Client: The target is CysB, a transcriptional regulator from Gammaproteobacteria.

Target sequence: MALHMHQGSPMQIAEMAADGTVDFAIATEALEQFSDLVMMPCYRWNRCVVVPQGHPLTKVPKLTLELLAEYPIVTYVFGFTGRSKLDEAFSHRGLVPKVVFTAADADVIKTYVRLNLGVGIVARMAVDEEVDSDLVVLDASDLFESSVTKIAFRRGTFLRGFMCDFIEKFAPHLTREVMAKAIQCHNKQEMEELFANVELPVH

Starting nanobody, numbered sequentially like the target: QVQLAESGGGLVQPGGSLRLSCSASGGYSLILGMGWYRQAPGKQRELVASISLIGAGYTNYADSVKGRFTISRDNVEKRVYLEMNNLKPEDTAVYYCNAPIRRGNYWGQGTQVTVSS

Predicted structure:
């Protein structure tokens, strides 16, 4: 039995899971818009800022949202990969970031950063120390709220054994027992209570 | 495999102009952006200008060439150009076309630009 992977916007993927076109979806956003989804947290992650060598931001003592707003920014498309948390941070400070290019894929963002076409804002885990050793990574975990990636399936879906095995390998705290309890949750509050004592991995 | 080839270099007098061309073969559609770098003898290679190949075609220039150089693209002919005007002796260098991608960083062989009386 093989897994078939579909890539798409978080909204498209969430819709496909909710209507049964796919068995489950993994996304940071959009899943909550569909009431028929059982949604389980997998991991928490933070953003970083990436710039080329010698960029002025590498020389500041402390990175701030005000400083970031002074530069052209390359980041995720609206509705992808926690873009809402980025927008909220700037909006809360009354700042309008100069977003000059957006992409669904961090590799595209990093390509534009390498060409000095903008300051990149990406998930920290999207930066590989070996492959991306030419980029300077600036920690931004105190500038943007962390995001949670969730796995979701349509309520009533029968998860076959290999799908449960995949989910548990992907997020070890999502055992068959935990998933069975998650299926019984009827609202966000019950789901939060189920995971209240679970410390998510931070990536 | 993407292959990049530069042309248009040469010897020119100060105040003169040159147009560099970079052709890409074997996968232009895989390239999201391209840059022109230059390297003078004994110096580090430096980014001179860059352009996005998708969307609105955003550009960036090194401070030393702003107002004198113009980068442009022709996605139909699969070329990127560098128009160099009001050339100065300090612009003398080998100019390289560059295309970073996910699994590689492609470079042309370089074309010599010499600005001298």
């Amino acid at each position: 039995m093989a897994l078939h992977m579909h890539q798409g916007s978080p909204m498209q993927i969430a819709e496909m899971a909710a209507d049964g076109t796919v068995d489950f979806a993994i996304a940071t956003e959009a899943l909550e818009q569909f009431s028929d989804l059982v949604m389980m947290p997998c991991y928490r992650w933070n953003r970083c800022v990436v710039v080329p060598q010698g960029h002025p931001l590498t020389k500041v003592p402390k990175l701030t949202l005000e400083l970031l707003a002074e530069y052209p920014i390359v980041t995720y498309v609206f509705g992808f990969t926690g873009r809402s948390k980025l927008d909220e941070a700037f909006s809360h400070r009354g700042l309008v970031p100069k977003v000059v290019f957006t992409a669904a894929d961090a590799d595209v963002i990093k390509t534009y950063v390498r060409l000095n076409l903008g300051v990149g804002i990406v998930a920290r885990m999207a930066v590989d120390e070996e492959v991306d050793s030419d980029l300077v990574v600036l920690d931004a975990s105190d500038l943007f709220e962390s995001s949670v990636t969730k796995i979701a399936f349509r309520r009533g879906t029968f998860l076959r054994g290999f799908m449960c095995d995949f989910i548990e390998k992907f997020a070890p705290h999502l055992t068959r027992e935990v998933m069975a309890k998650a299926i019984q949750c009827h609202n966000k509050q019950e789901m939060e209570e189920l995971f209240a004592n679970v410390e998510l991995p931070v990536h | 495999q993407v292959q990049l080839a530069e042309s248009g270099g040469g010897l020119v007098q100060p105040g003169g102009s040159l147009r560099l061309s970079c052709s890409a073969s074997g996968g232009y559609s895989l390239i999201l952006g391209m840059g022109w770098y230059r390297q003078a003898p004994g110096k580090q290679r430096e980014l001179v200008a860059s352009i996005s190949l998708i969307g609105a075609g955003y550009t960036n220039y090194a401070d030393s060439v702003k107002g004198r150089f113009t980068i442009s693209r022709d996605n139909v002919e699969k070329r990127v150009y560098l128009e160099m005007n009001n050339l100065k002796p300090e612009d003398t260098a080998v100019y390289y076309c560059n295309a970073p991608i996910r699994r590689g960083n492609y470079w042309g062989q370089g074309t010599q630009v010499t600005v001298s009386s």

Consultant: All structures and binding effects here are computed, and none of these binders has been made or tested.

Client: What does I51W do in the first round?

Consultant: It is predicted to be severely damaging. Ile51, in the binder's CDR2, only grazes the target's Leu117, and with tryptophan there is no reliable pose. This position usually faces a nanobody's core, so the large ring may distort the loop.

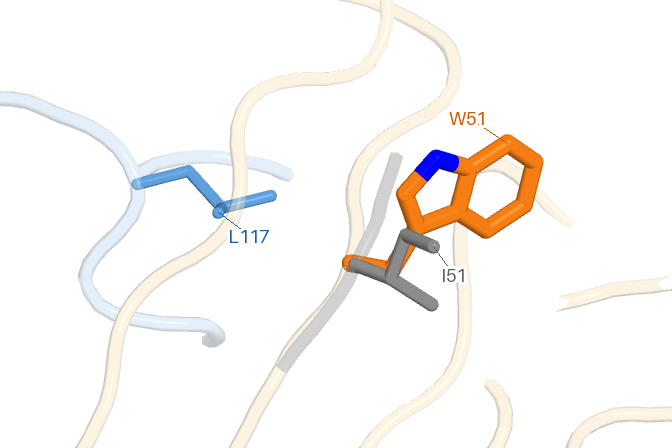
I51W overlaid on the earlier pose near Leu117, with the old side chain gray, the new one orange and target residues blue. In every panel, a dashed line is a polar contact in that particular model; the text goes by what most predictions agree on, which may be fewer bonds.

Client: What about G33Y, in CDR1?

Consultant: That swap is expected to hurt. Gly33 just brushes the target's Leu115, whereas tyrosine packs against Thr111, Arg114 and Leu115. The binder sits differently, though, which suggests that the ring fits only by displacing it.

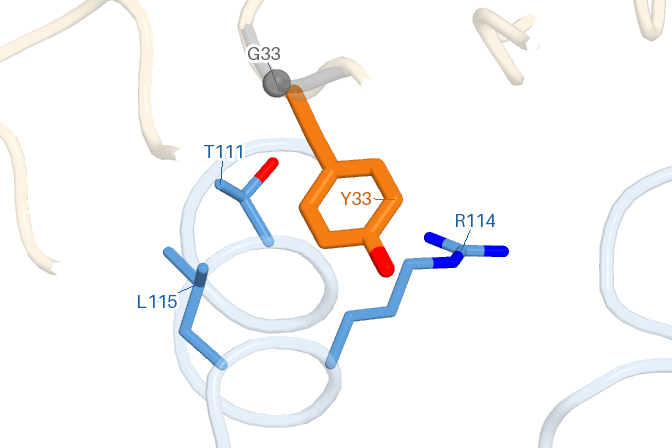
G33Y near the target's Thr111, Arg114 and Leu115, with the old binder overlaid on the new pose.

Client: And G57A?

Consultant: This one is expected to help, and it becomes the baseline. Neither residue makes lasting contact with the target, so the contacts offer no explanation. Alanine may steady CDR2 by restricting its backbone.

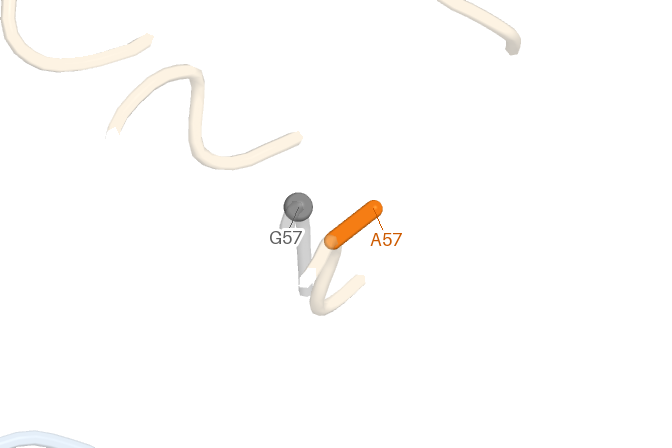
G57A, with no target residue close enough to draw.

Client: How do I51F and S52R fare together?

Consultant: They are expected to reduce affinity sharply. In the baseline, both CDR2 residues lightly touch the target's Leu117, and Ser52 also grazes Tyr112. The variant has no dependable pose. Crowding is plausible, but either larger side chain could be responsible.

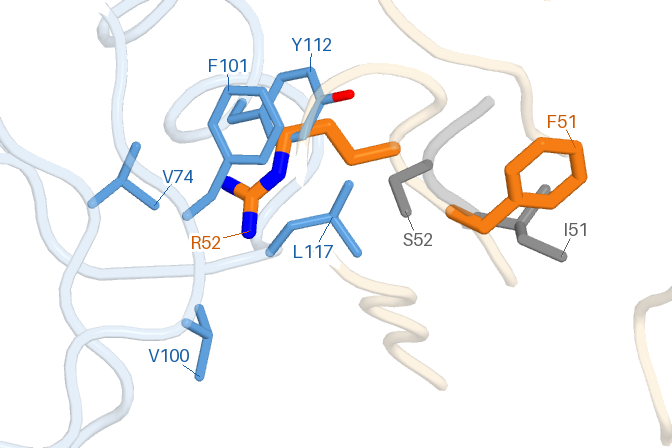
I51F and S52R overlaid on the earlier pose near the target's Phe101, Tyr112 and Leu117.

Client: Suppose I51F is paired with I54F.

Consultant: That pair is predicted to be highly damaging too. The binder's Ile54 skims the target's Phe101 and Tyr112, and Ile51 skims Leu117. With two phenylalanines, the binder cannot be placed with confidence. Bulk at 51 is a recurring suspect, although this round does not isolate it.

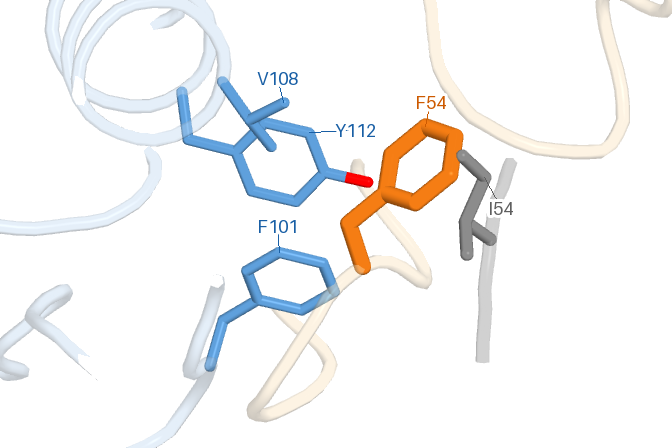
I54F overlaid on the earlier pose beside the target's Phe101, Val108 and Tyr112.

Client: What happens with Y58I and I101V?

Consultant: Together they are predicted to be advantageous, and both join the baseline. In CDR2, Tyr58 packs against the target's Val100, while isoleucine reaches both Val100 and Leu117. A branched aliphatic side chain may suit this hydrophobic patch better. The binder's residue 101, in CDR3, grazes the target's Thr111 either way. Elsewhere, the binder's Asn60 gains a hydrogen bond to the Asn116 backbone, and its Leu32 stops packing against Tyr112. Neither swap can take sole credit.

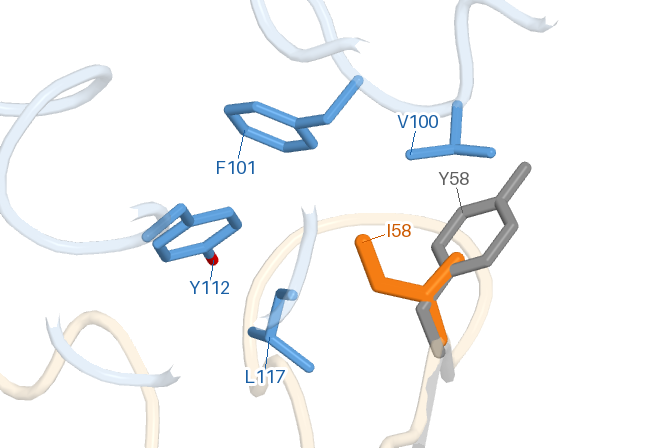
Y58I among the target's Val100, Phe101, Tyr112 and Leu117.

Client: What about S50V with I58M?

Consultant: Expect these to hurt considerably. Ser50, in CDR2, hydrogen-bonds to the backbone of the target's Leu115. Valine packs against Leu115 and Leu117 but has no hydroxyl to make that bond. Met58 adds the target's Phe101 to its neighbours, while the binder's framework Leu47 loses its packing on Leu115. The added hydrophobic contact may not repay those losses.

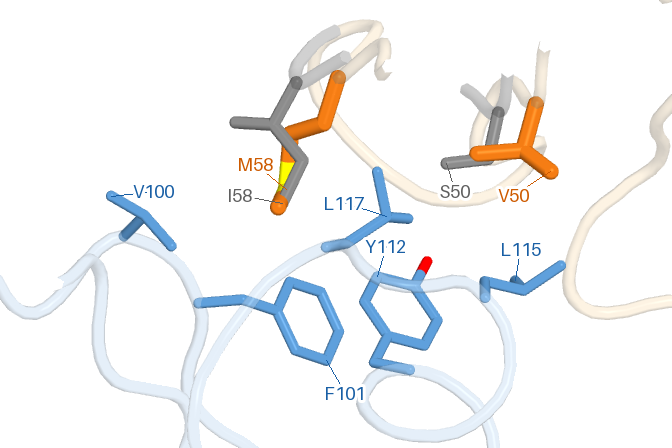
S50V and I58M near the target's Val100, Phe101, Leu115 and Leu117.

Client: And S50R with I54H?

Consultant: The combination is expected to reduce affinity greatly. It replaces the serine bonded to the target's Leu115 and the isoleucine resting against its Phe101, and no credible pose emerges. Arginine may be too long for the serine's space, and histidine is a more polar partner for Phe101, but their effects cannot be separated.

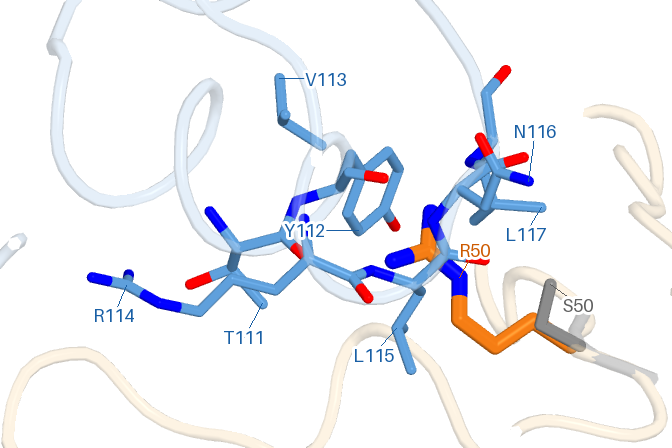
S50R overlaid on the earlier pose beside the target's stretch from Thr111 to Leu117.

Client: How does the round with G35V and T59W go?

Consultant: They are predicted to be damaging. In CDR1, valine turns glycine's faint contact with the target's Leu115 into real packing. In CDR2, tryptophan only brushes Leu117, as threonine does. These contacts do not account for the setback.

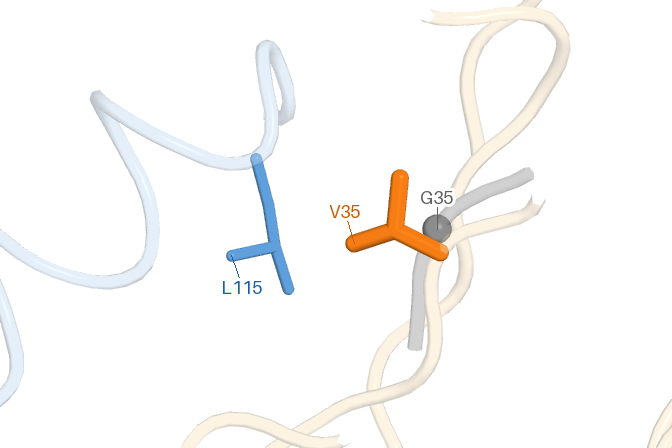
G35V next to the target's Leu115.

Client: What do L32T and L53R do?

Consultant: This pair is expected to hurt. Leu32, in CDR1, packs against the target's Thr111 and hydrogen-bonds to Tyr112 through its backbone. Threonine does neither, packing against Val108 instead. In CDR2, Arg53 loses leucine's light touch on Tyr112. The binder's Arg102 gains packing and a salt bridge with Asp107, but its Asn60 loses the bond to Asn116. A weaker hold on the target's helix could explain the result.

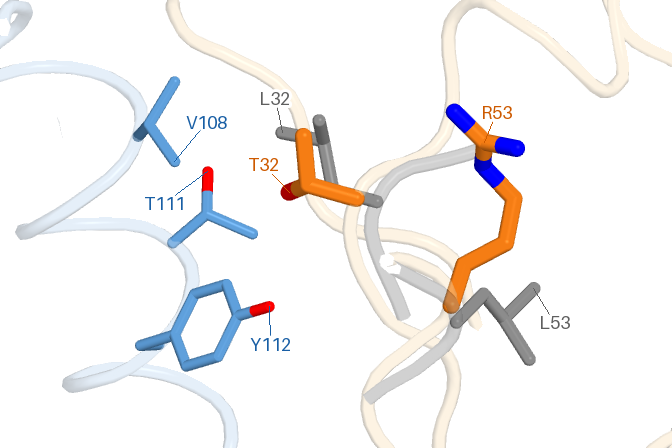
L32T and L53R near the target's Val108, Thr111 and Tyr112.

Client: What about G35R together with I51V?

Consultant: They are predicted to be very damaging. Unlike glycine, Arg35 packs against the target's Leu115 and hydrogen-bonds to the Arg114 backbone, while Val51 loses touch with Leu117. The binder's Leu47, Ile54 and Pro100 find new contacts, but Leu47 and Ser50 stop packing on Leu115, and Leu32 loses its bond to Tyr112. Arginine may be intruding on the fit around Leu115, though the smaller residue at 51 could also matter.

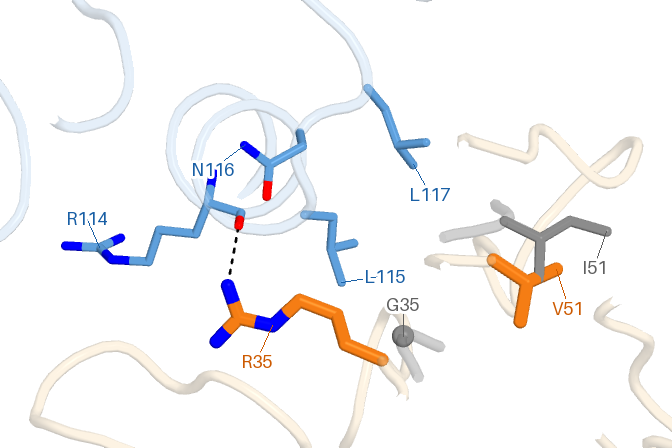
G35R and I51V near the target's Arg114, Leu115, Asn116 and Leu117.

Client: And R103K, in CDR3?

Consultant: It is predicted to be tolerated, with no real gain, so the baseline keeps arginine. Arg103 forms a salt bridge with the target's Asp107, which lysine hardly reaches. That bridge seems dispensable, at least while the positive charge remains.

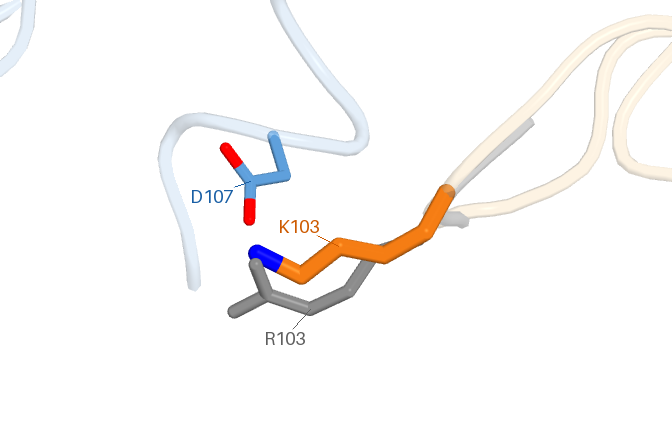
R103K beside the target's Asp107.

Client: What comes of M34V and P100G?

Consultant: They are expected to enhance affinity, and both enter the baseline. Residue 34, in CDR1, grazes the target's Leu115 before and after. In CDR3, Pro100 packs against Thr111 and Leu115, whereas glycine only brushes Thr111. The gains lie elsewhere in the binder: Val101 makes a backbone hydrogen bond to Thr111, Arg103 packs against Asp107, and Leu32 packs against Tyr112 again. Glycine may let CDR3 settle along the helix, but Val34 could contribute too.

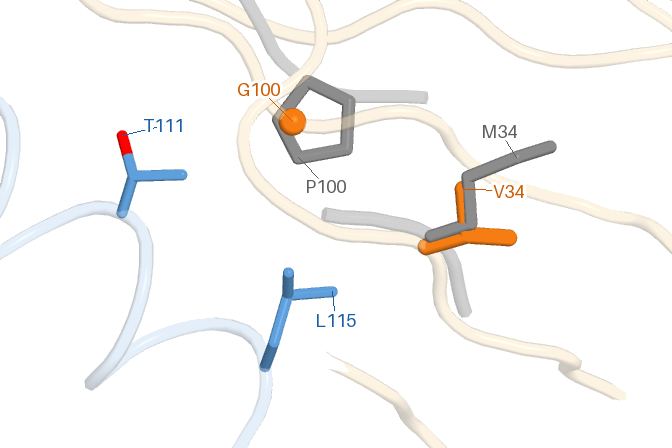
M34V and P100G near the target's Thr111 and Leu115.

Client: How about G55D?

Consultant: The swap is predicted to be neutral and is not kept. Neither residue at this CDR2 position has a steady target contact, which may be why a charge is accepted. The binder's Ser52 gains a hydrogen bond to Tyr112, and its Arg102 a salt bridge with Asp107, without a net benefit.

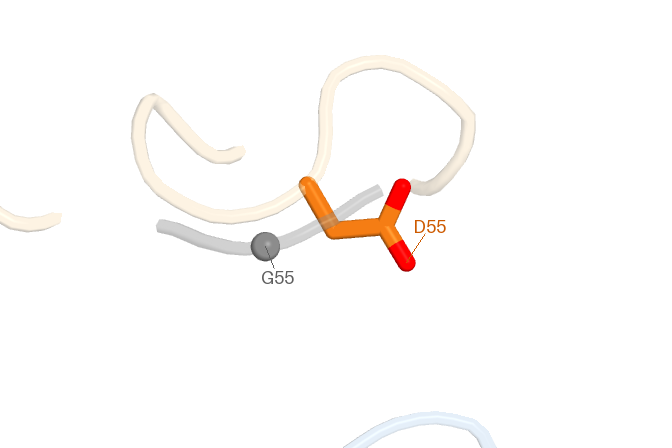
G55D, with no target residue near enough to show.

Client: What if L32F is combined with S50R?

Consultant: That is expected to hurt badly. The binder's Leu32 lies against the target's Val108, Thr111 and Tyr112 and bonds to Tyr112, while Ser50 packs against Leu115 and Leu117 and bonds to the Leu115 backbone. Enlarging both leaves no trustworthy pose. Arg50 has failed to give one with two different partners, so Phe32 need not be the cause.

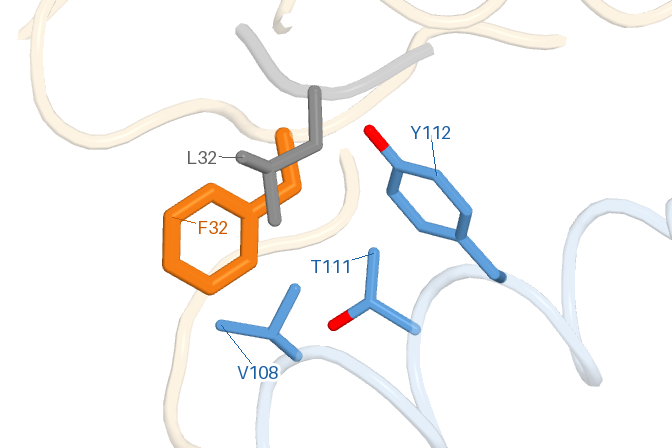
L32F beside the target's Val108, Thr111 and Tyr112.

Client: What does I54M do?

Consultant: It is predicted to be tolerated, leaving the baseline unchanged. Methionine packs against the target's Phe101 just as isoleucine does, so a flexible hydrophobic chain appears to serve about equally well.

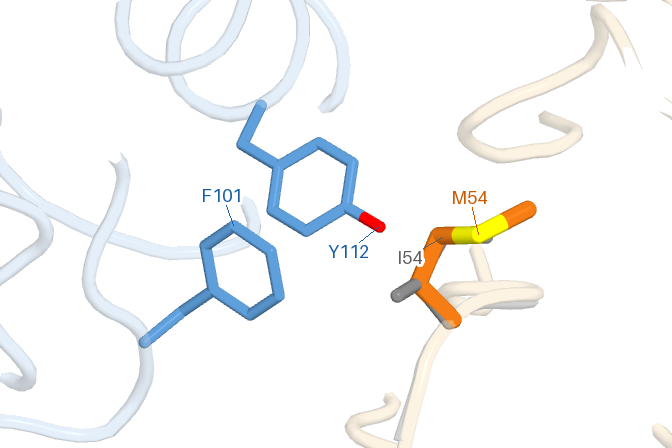
I54M near the target's Phe101 and Tyr112.

Client: And S52I?

Consultant: Here the swap is expected to reduce affinity substantially. Serine packs against the target's Tyr112, and isoleucine adds Leu117, but the pose shifts. The binder's Tyr37, Ile54 and Asn60 pick up contacts, while Leu32 loses both its packing and its bond with Tyr112, and Ser50 stops packing on Leu117. Position 52 probably has room for only a small side chain, which also fits the round with Arg52.

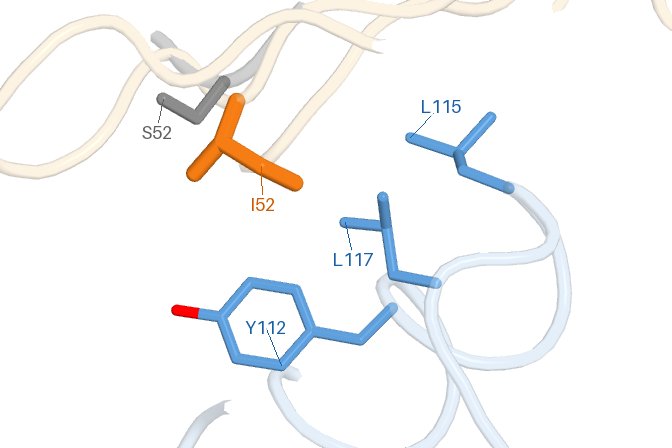
S52I near the target's Tyr112, Leu115 and Leu117, with the old binder overlaid on the new pose.

Client: What about I51F with R102L?

Consultant: They are predicted to be strongly damaging. Phe51 grazes the target's Leu117 much as isoleucine does. In CDR3, Leu102 keeps arginine's backbone hydrogen bond to Thr111, but trades the salt bridge with Asp105 for packing against Asp107, an acidic partner poorly suited to leucine. The lost charge may matter, yet every variant with Phe51 fares poorly, so the blame is uncertain.

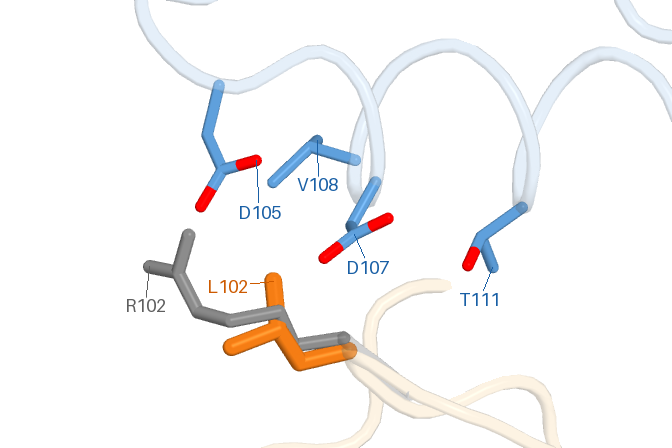
R102L among the target's Asp105, Asp107, Val108 and Thr111.

Client: Which design comes out best overall?

Consultant: The one carrying M34V, G57A, Y58I, P100G and I101V. It has a confidently modelled interface and is predicted to bind far better than the starting nanobody.

Its sequence is: QVQLAESGGGLVQPGGSLRLSCSASGGYSLILGVGWYRQAPGKQRELVASISLIGAAITNYADSVKGRFTISRDNVEKRVYLEMNNLKPEDTAVYYCNAGVRRGNYWGQGTQVTVSS

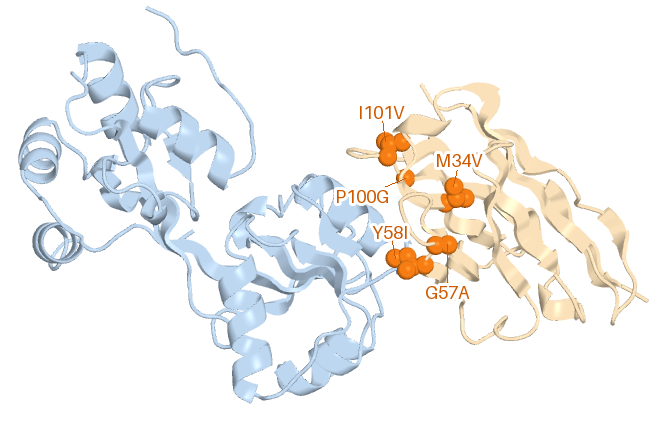
The final complex, with the target pale blue, the binder pale orange and the side chains that differ from the start as orange spheres.

Client: So what does this target want from a binder?

Consultant: The predictions favor a close, largely hydrophobic fit along the target's helix from Asp107 to Leu115 and its neighbouring residues. On the binder, that means leucine at 32 against Val108, Thr111 and Tyr112, leucine at 47 against Leu115, isoleucine or methionine at 54 against Phe101, and isoleucine at 58 against Val100 and Leu117. Small serines suit 50 and 52, with Ser50 bonding to the Leu115 backbone, and Asn60 rests against Asn116.

In CDR3, they favor Gly100 and Val101, each introduced alongside another swap, with the backbone at 101 and 102 bonding to the target's Thr111. Arg102 and a positive residue at 103 complement the acidic Asp105 and Asp107. Alanine is preferred to glycine at the binder's position 57.

They argue against replacing the binder's Ile51 or enlarging its residues 33, 35, 50 and 52, although the evidence for 35 and 50 comes only from paired swaps. Extra contacts tend not to pay when they displace the binder or loosen its hold on the target's Tyr112 and Leu115.